# Substitutions in a minibinder against GFA

The target is a glutathione-dependent formaldehyde-activating protein (GFA) from Sphingomonadales, possibly a single domain of it. Its site combines a patch rich in arginine and lysine with an exposed strand whose backbone is available for pairing.

Target sequence: MSLAAACLCGATRYILAEPIGDVVLCHCRQCRRANGGAFNVAVLAETANVRFEARDAVREFESSPGKYRAFCSRCGSPVYSRRDDLPGVLRLRGGLIDDLPPPRRLTEAYREDGWDWLA

Starting binder, 73 residues: QRLKRKLLLPAAEMEELMARIVAKLGQVPNPDDHEDFAAYISAFYKDEAPNGKIVGFTQRVGDEPHLRIEIYN

Predicted complex (target, then binder):
């Protein structure tokens, strides 16, 4: 089973194998700014489970030493984050994934930075 | 989901937690990178919430920040 994902413009696309990994909802200001939303939906994935169909437009921003936040250079959609010291792991931005199912395990972090009115 | 465990960690216990994360995961957390820290907390406690939820946030006790971790199963 697999899930399709695309950025806003369609230039960045991938297929994610199921079952999906753990999901982290991070409400911190860093994640809100990096993703342009109320919180980050980070889907933990081994790279072996992610097959890019198109990635030529992907660019990476080194947000701290060895930490990279990827985005589509054509439309700006955040795509994933990764670290040099975690080879084989991507933290996918769940908003690009069609029909993302509920994860088996969910972590909510930095909820005190979040907006209670979204509940 | 049922609350299984609640932790409220002052700064000194956070340092011990960081050391245990390094020992268990082989990775050095950066608490100033909040996405990374959240992911490390998730990975460290995952066996206590195999099909559940982990909630982590800062709670002040007086003027002192504490890390609050709630684990649901």
């Amino acid at each position: 089973m697999s899930l399709a994902a695309a950025c806003l413009c369609g230039a960045t696309r991938y297929i994610l194998a199921e079952p999906i990994g753990d999901v982290v909802l991070c409400h911190c200001r860093q994640c809100r700014r990096a993703n342009g939303g109320a919180f980050n939906v980070a889907v933990l994935a081994e790279t072996a489970n992610v097959r890019f169909e198109a990635r030529d437009a992907v660019r990476e921003f080194e947000s701290s030493p060895g930490k990279y936040r990827a985005f589509c250079s054509r439309c700006g959609s955040p795509v994933y984050s990764r670290r040099d010291d975690l080879p084989g792991v991507l933290r996918l931005r769940g908003g690009l994934i069609d029909d993302l199912p509920p994860p088996r395990r969910l972590t909510e972090a930095y909820r005190e930075d979040g907006w209670d009115w979204l509940a | 989901q049922r609350l299984k465990r609640k932790l409220l960690l002052p700064a000194a216990e956070m340092e011990e937690l960081m050391a245990r994360i390094v020992a268990k995961l082989g990775q050095v957390p950066n608490p100033d990178d909040h996405e990374d820290f959240a992911a490390y907390i998730s990975a460290f406690y995952k066996d206590e919430a195999p099909n559940g939820k982990i909630v982590g946030f800062t709670q002040r006790v007086g003027d002192e920040p504490h890390l609050r971790i709630e684990i649901y199963n």

All structures and outcomes here are computed rather than measured, and real binding may differ.

In the starting design, the binder's second helix and the loop before it bring Asp33, Glu35 and Asp36 against the target's Lys67, Arg69, Arg83, Arg91 and Arg93. The binder's second strand and the loop leading into it pair with the target's backbone from Leu106 to Tyr110. Each variant is made from, and compared with, the best design so far, called the parent. All substitutions are in the binder.

## p.Gly52Arg

Gly52, in the loop before the second strand, shares a backbone hydrogen bond with the target's Leu106. Replacing it with arginine is predicted to weaken binding, and glycine stays. The variant cannot be placed reliably on the target, so its contacts are unknown. Glycine may allow a loop shape that is difficult for residues with side chains.

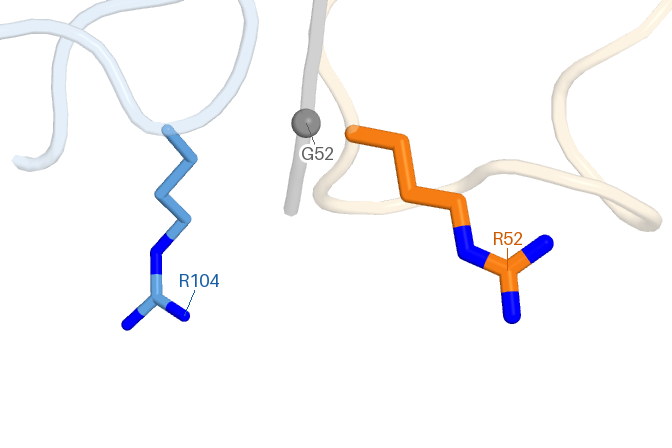
Close-up of p.Gly52Arg near the target's Arg104, with the old residue in gray, the new side chain in orange and the target in blue. Only one of the repeated predictions is pictured each time, with dashes for its possible hydrogen bonds; the description keeps to bonds found in a majority of the models.

## p.Pro50Phe

In the same loop, phenylalanine replaces Pro50, whose backbone hydrogen-bonds to the target's Arg105. The variant ranks worse and is set aside. Its position on the target is uncertain, leaving no contacts to interpret. Proline restricts the backbone, so its removal may loosen the loop, though the bulky new ring could also be responsible.

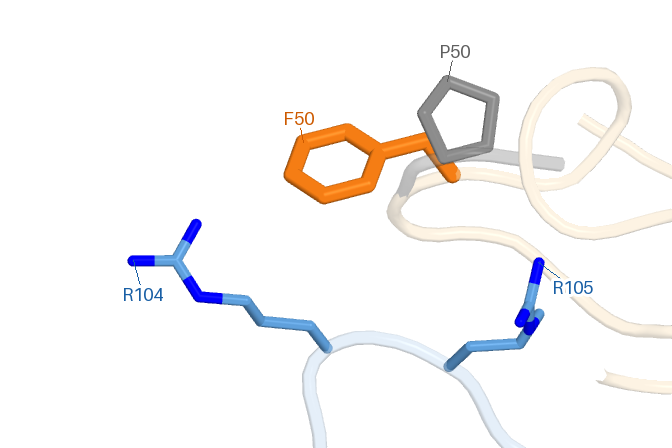
The p.Pro50Phe substitution beside the target's Arg104 and Arg105.

## p.Lys46Arg

Lys46, on the second helix, rests against the target's Arg105. With arginine here, predicted binding is about the same, and the parent is retained. Arg46 keeps the packing and adds a hydrogen bond from its backbone to Arg105, but the positive charges lie close together. Their repulsion may offset whatever the bond provides.

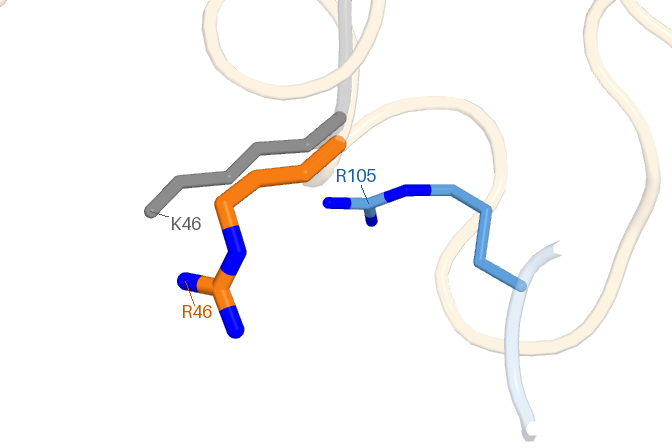
The p.Lys46Arg substitution with the target's Arg105.

## p.His34Pro

His34, at the start of the second helix, lies against the target's Cys28, Gln30 and Tyr110, and its backbone hydrogen-bonds to Gln30. Proline in its place comes out behind in the prediction and is not kept. No dependable bound arrangement emerges. Proline lacks both the imidazole ring and a backbone amide hydrogen, so it could give up packing and hydrogen bonding together.

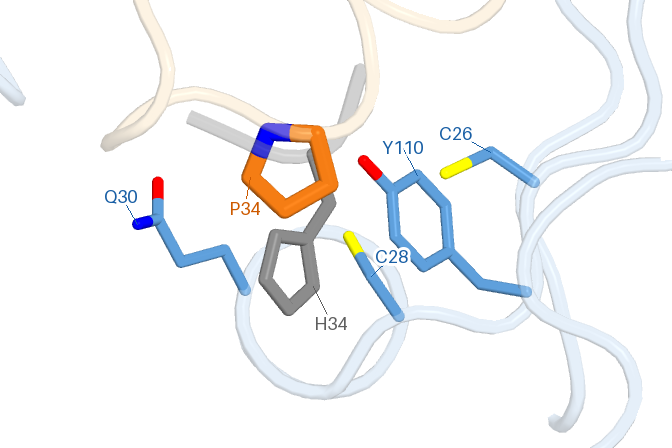
The p.His34Pro substitution among the target's Cys26, Cys28, Gln30 and Tyr110.

## p.Tyr40Asp

Aspartate replaces Tyr40, a second-helix residue that only grazes the target's Arg83, Leu86 and Arg91. This variant is predicted to bind far better and becomes the parent.

Asp40 forms a salt bridge with Arg83. Elsewhere, a hydrogen bond to the target's Arg105 shifts from the backbone of binder Pro50 to that of Ser42. The likely source of the gain is charge complementarity: a large, neutral ring that does little at the interface gives way to a carboxylate facing the basic patch.

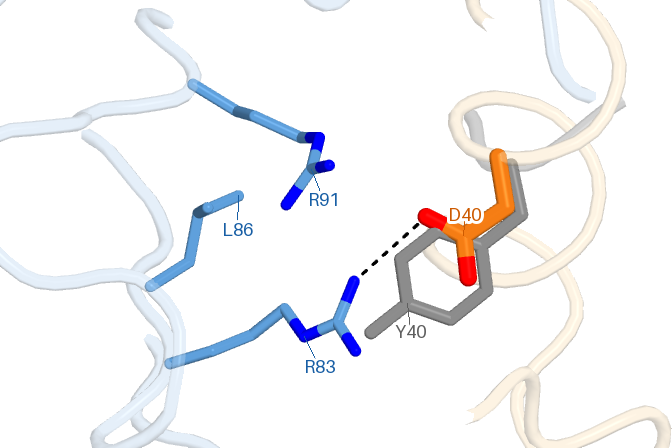
The p.Tyr40Asp substitution with the target's Arg83, Leu86 and Arg91.

## p.Phe37Tyr

Phe37, also on the second helix, has only a glancing contact with the target's Tyr110. Adding a hydroxyl to make tyrosine is predicted to impair binding, so phenylalanine remains. Tyr37 meets Tyr110 just as lightly, and the contacts do not explain the loss.

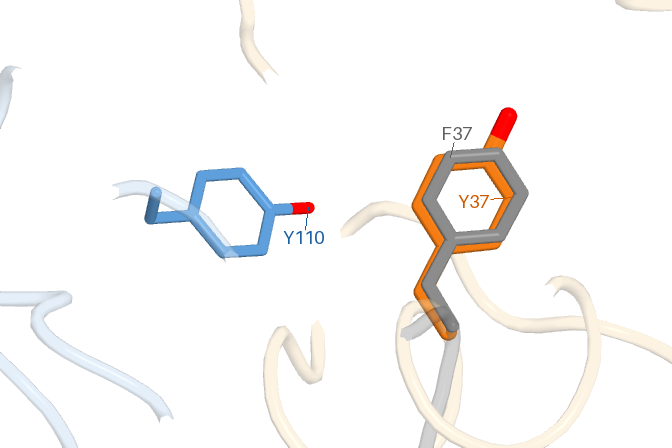
The p.Phe37Tyr substitution near the target's Tyr110.

## p.Lys46Trp

Here tryptophan replaces Lys46, the helix residue lying against the target's Arg105. The variant ranks far worse, and the parent keeps lysine. The prediction yields no trustworthy placement of the binder. Since the long but flexible arginine is tolerated, the difficulty may be fitting a broad, rigid indole into this space.

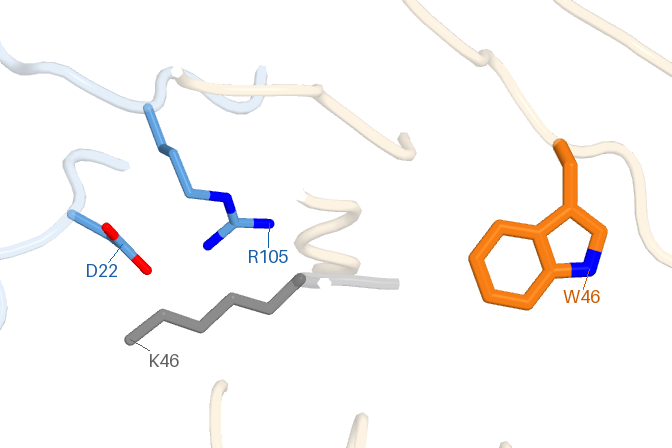
The p.Lys46Trp variant laid onto the parent's pose, with the target's Asp22 and Arg105.

## p.Phe57Gly

Phe57, in the second strand, packs against the target's Tyr110 and Glu112 in the current parent. Removing its side chain by substituting glycine is predicted to strengthen binding, and the change is carried forward.

Gly57 hardly reaches either residue, and the hydrogen bond to the target's Arg105 returns from the backbone of binder Ser42 to that of Pro50. These contacts do not account for the gain. Possibly the strand settles more easily against the target without the ring.

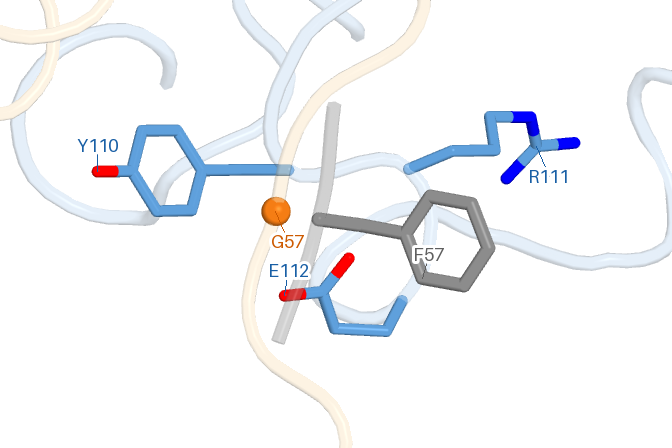
The p.Phe57Gly substitution alongside the target's Tyr110, Arg111 and Glu112.

## p.Asp40Leu

Leucine takes the place of Asp40, the helix residue that forms a salt bridge with the target's Arg83. The prediction puts this variant behind, so aspartate stays. Leu40 makes no lasting contact with the target, although binder Asp33 gains packing against the target's Lys67. With both tyrosine and leucine ranking below aspartate, the position appears to reward negative charge, beyond the mere removal of a ring.

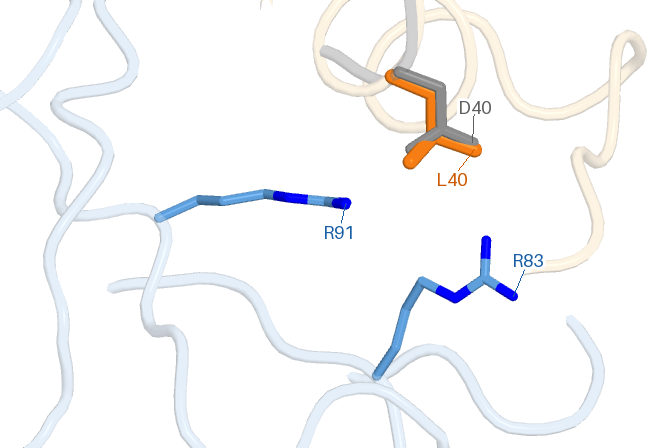
The p.Asp40Leu substitution with the target's Arg83 and Arg91.

## p.Ala39Arg

Ala39, on the second helix, sits against the target's Arg91. An arginine here ranks about level with the parent and is not adopted. Arg39 reaches the target's Leu86 but also approaches the positive charge of Arg83, while binder Gln27 gains a hydrogen bond to the backbone of the target's Asp85. The new contacts may balance the repulsion and the lost packing.

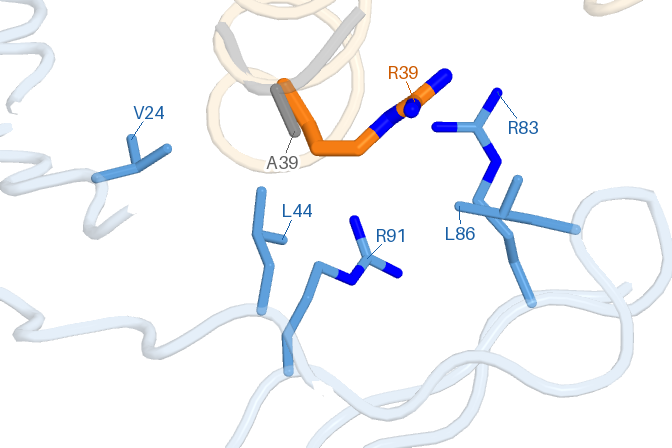
The p.Ala39Arg substitution amid the target's Val24, Leu44, Arg83, Leu86 and Arg91.

## p.Lys53Tyr

In the second strand, tyrosine replaces Lys53, which forms a salt bridge with the target's Glu108. Predicted binding is essentially unchanged, and lysine is retained. Tyr53 lies against the target's Leu106 and Glu108 and hydrogen-bonds to the latter. This looks like an even exchange of a charge pair for packing and a neutral hydrogen bond.

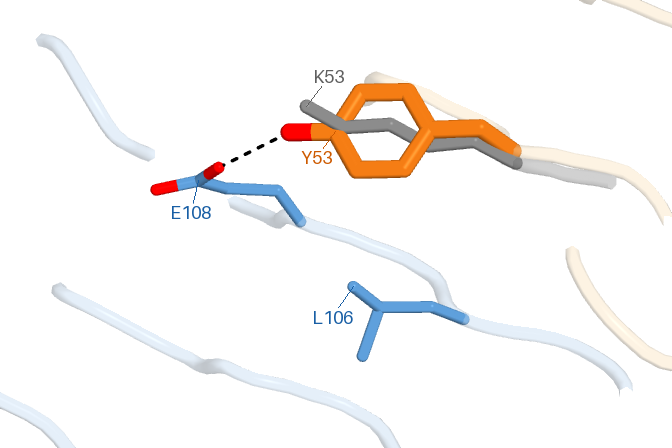
The p.Lys53Tyr substitution next to the target's Leu106 and Glu108.

## p.Asn51Ser

Asn51, in the loop before the second strand, hydrogen-bonds to the target's Arg104. Shortening it to serine makes little difference to the ranking, and the parent stands. Ser51 touches Arg104 without the hydrogen bond, which suggests that this bond contributes little, perhaps because water can satisfy the same groups.

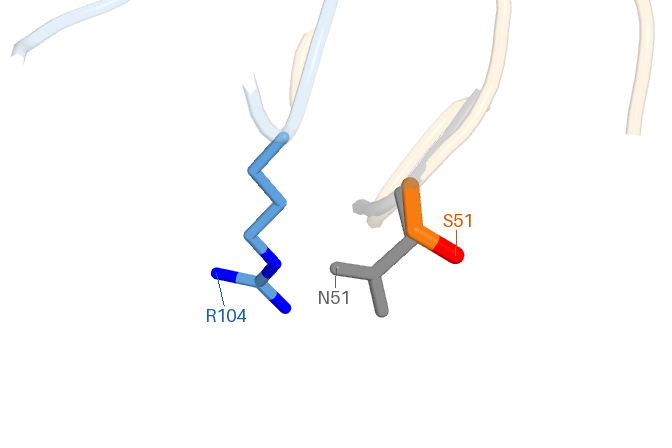
The p.Asn51Ser substitution beside the target's Arg104.

## p.Gln27Val and p.Lys46Ala

This variant puts valine at Gln27, a loop residue touching the target's Leu86, and alanine at Lys46, the helix residue against the target's Arg105. Together they are predicted to improve binding, and both enter the parent.

Val27 still contacts Leu86, while Ala46 keeps the packing against Arg105 and adds a hydrogen bond to it through the backbone. Valine may be a better nonpolar partner for leucine, and alanine removes a positive charge beside an arginine without adding bulk. Neither substitution is tested alone, so the gain cannot be assigned to either.

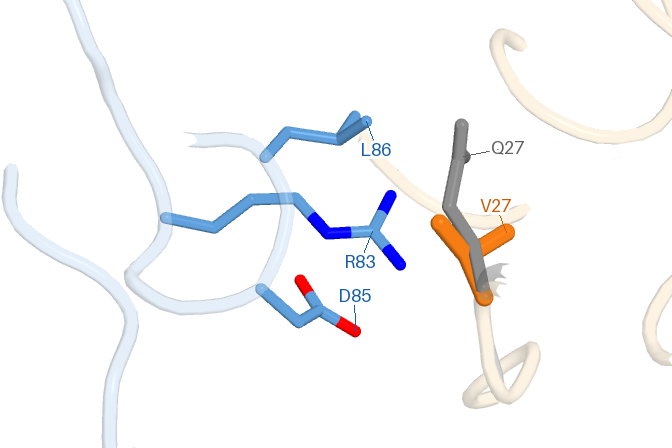
The p.Gln27Val substitution with the target's Arg83, Asp85 and Leu86.

## p.Ser42Ala

Ser42, on the second helix, both touches and hydrogen-bonds to the target's Thr107. The alanine variant comes out about even in the prediction, so serine remains. Ala42 preserves the packing and loses the hydrogen bond. A small side chain that fits against Thr107 may matter more here than the hydroxyl.

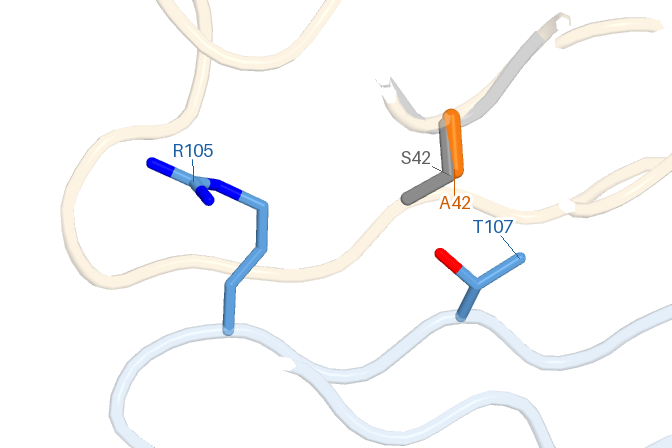
The p.Ser42Ala substitution near the target's Arg105 and Thr107.

## p.Asp33Glu

In the current parent, loop residue Asp33 hydrogen-bonds to the target's Ser64 and forms a salt bridge with Lys67. Lengthening it to glutamate leaves the ranking much as it is, and the change is not kept.

Glu33 retains the Ser64 bond but not the salt bridge. Binder Asp36 also loses its bridge to the target's Arg83, while binder Glu35 gains packing against the target's Cys31. The acidic cluster seems able to absorb some rearrangement when its overall charge is preserved.

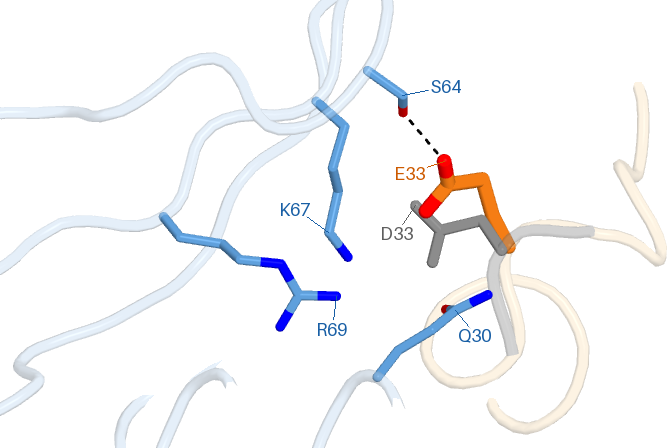
The p.Asp33Glu substitution among the target's Gln30, Ser64, Lys67 and Arg69.

## p.Gly56Val

Gly56, in the second strand, pairs through its backbone with the target's Glu108 and Tyr110. With valine here, the design ranks better and becomes the parent.

Val56 makes the same backbone bonds. Elsewhere, binder Asp33 loses its hydrogen bond to the target's Ser64, and binder His34 and Ile54 lose packing against the target's Gln30 and Thr107, respectively. The contacts therefore do not explain the gain. Valine favors an extended backbone, so it may hold the strand in the shape needed for pairing.

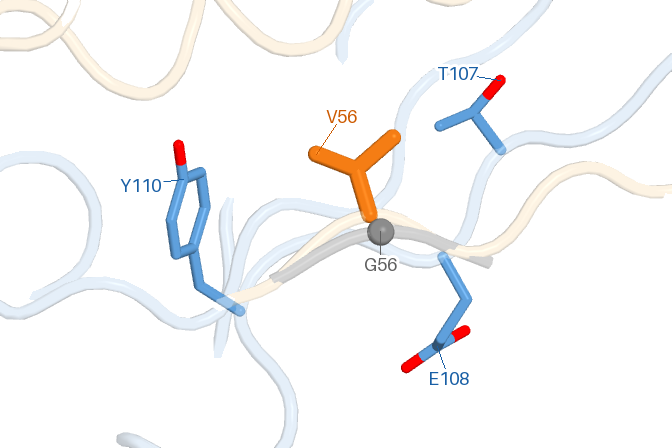
The p.Gly56Val substitution alongside the target's Thr107, Glu108 and Tyr110.

## p.Glu35Leu

Leucine replaces helix residue Glu35, which hydrogen-bonds to the target's Asn40 and Ser81, forms salt bridges with Lys67, Arg69 and Arg93, and rests against Arg91. The variant is predicted to bind worse, and glutamate stays.

Leu35 packs among the target's Val24, Cys26, Cys31, Asn40 and Ala42. The salt bridges from binder Asp33 to target Lys67 and from binder Asp36 to target Arg83 also disappear, as does Ala46's packing against target Arg105, though Asp33 regains its bond to target Ser64. Nonpolar contact apparently cannot make up for the polar network around the carboxylate.

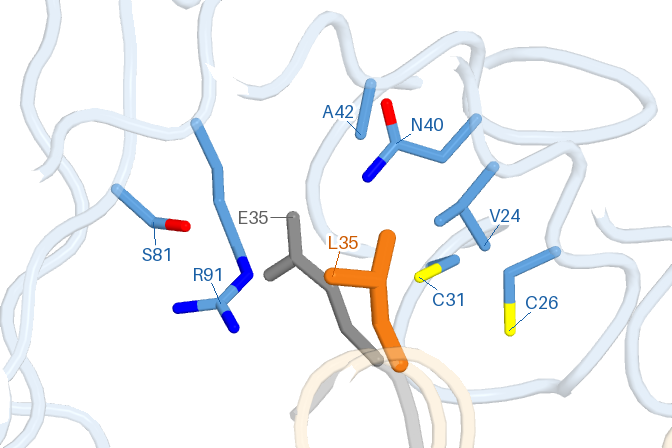
The p.Glu35Leu substitution amid the target's Val24, Cys26, Cys31, Asn40, Ala42, Ser81 and Arg91.

## p.Gly52Leu

Loop residue Gly52 now shares backbone hydrogen bonds with the target's Arg104 and Leu106. Substituting leucine is predicted to weaken binding, leaving the parent in place.

Leu52 touches the target's Arg105 and keeps the Leu106 bond, but loses the one to Arg104. Binder Ala49 loses its backbone bond to Arg105, and packing against the target's Thr107 passes from binder Ser42 to Ile54. Since arginine also ranks worse here, the loop probably depends on glycine's small size or backbone freedom.

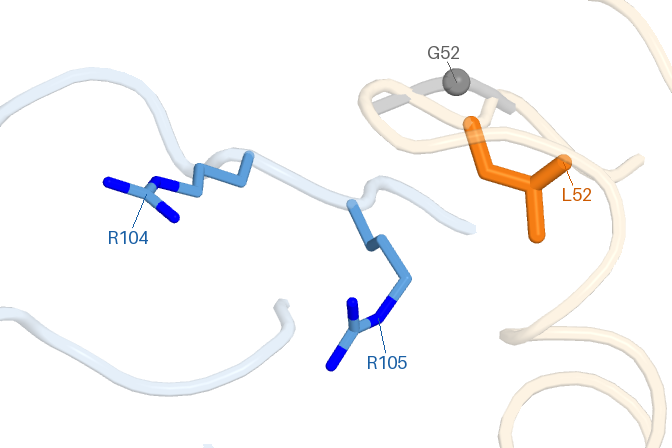
The p.Gly52Leu substitution with the target's Arg104 and Arg105.

## p.Asp32Asn

Asp32, in the loop before the second helix, hydrogen-bonds through its backbone to the target's Gln30. Its neutral counterpart, asparagine, ranks about the same and is not carried forward. Asn32 keeps that bond, and binder Arg68 gains a salt bridge with the target's Glu112. Because position 32 uses its backbone, its charge may matter little.

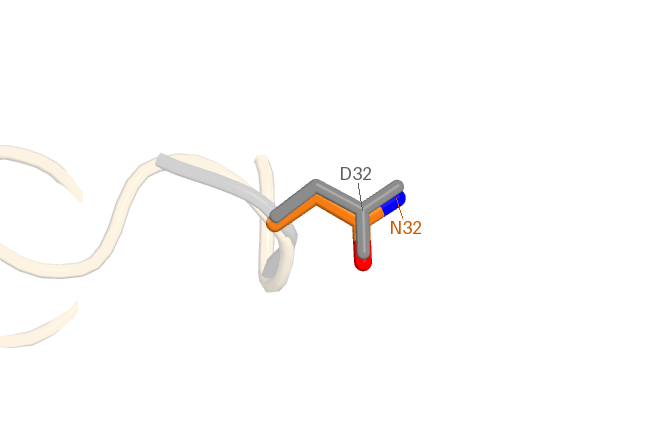
Close-up of the p.Asp32Asn substitution in the binder.

## The design with p.Gln27Val, p.Tyr40Asp, p.Lys46Ala, p.Gly56Val and p.Phe57Gly

The best design overall carries these five substitutions. It ranks far better than the start, and its interface is predicted with confidence.

Final binder sequence: QRLKRKLLLPAAEMEELMARIVAKLGVVPNPDDHEDFAADISAFYADEAPNGKIVVGTQRVGDEPHLRIEIYN

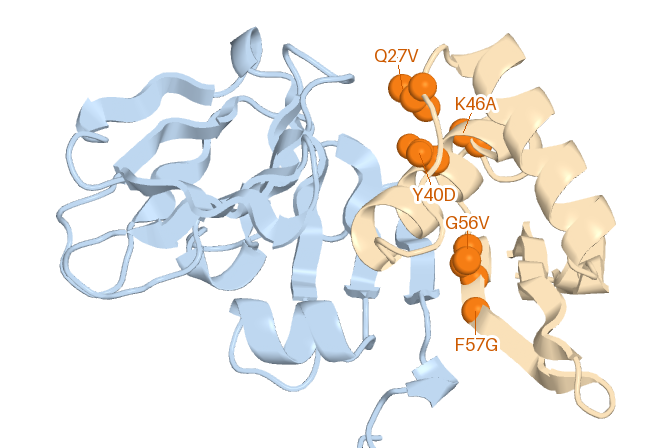
The whole final complex, with the target in pale blue, the binder in pale orange and the side chains that differ from the start as orange spheres.

## What the predictions favor against GFA

The predictions favor acidic binder residues facing the target's basic patch. Glu35 engages the target's Lys67, Arg69 and Arg93, Asp36 engages Lys67, Arg83 and Arg91, and Asp40, the source of the largest gain, pairs with Arg83. Either acid serves at binder position 33. Nearby, binder His34 rests against the target's Cys28 and Tyr110.

They also favor backbone pairing along the target's Arg104 to Tyr110, carried by binder Gly52, Ile54 and Val56, with Thr58 bonding to the target's Glu112 just beyond. Backbone shape seems to matter most here, with glycine preferred at 52, valine over glycine at 56, and glycine over phenylalanine at 57. Small side chains suit the helix positions facing this stretch: serine or alanine at 42, and alanine at 46, whose benefit is seen only together with Val27. The alternatives tried at binder positions 32, 39, 51 and 53 change little.

The substitutions to avoid, on these predictions, are those that replace the binder's acid at 35 or 40 with a hydrophobic residue, put a large side chain at 52, or introduce proline at 34, tyrosine at 37, phenylalanine at 50 or, above all, tryptophan at 46.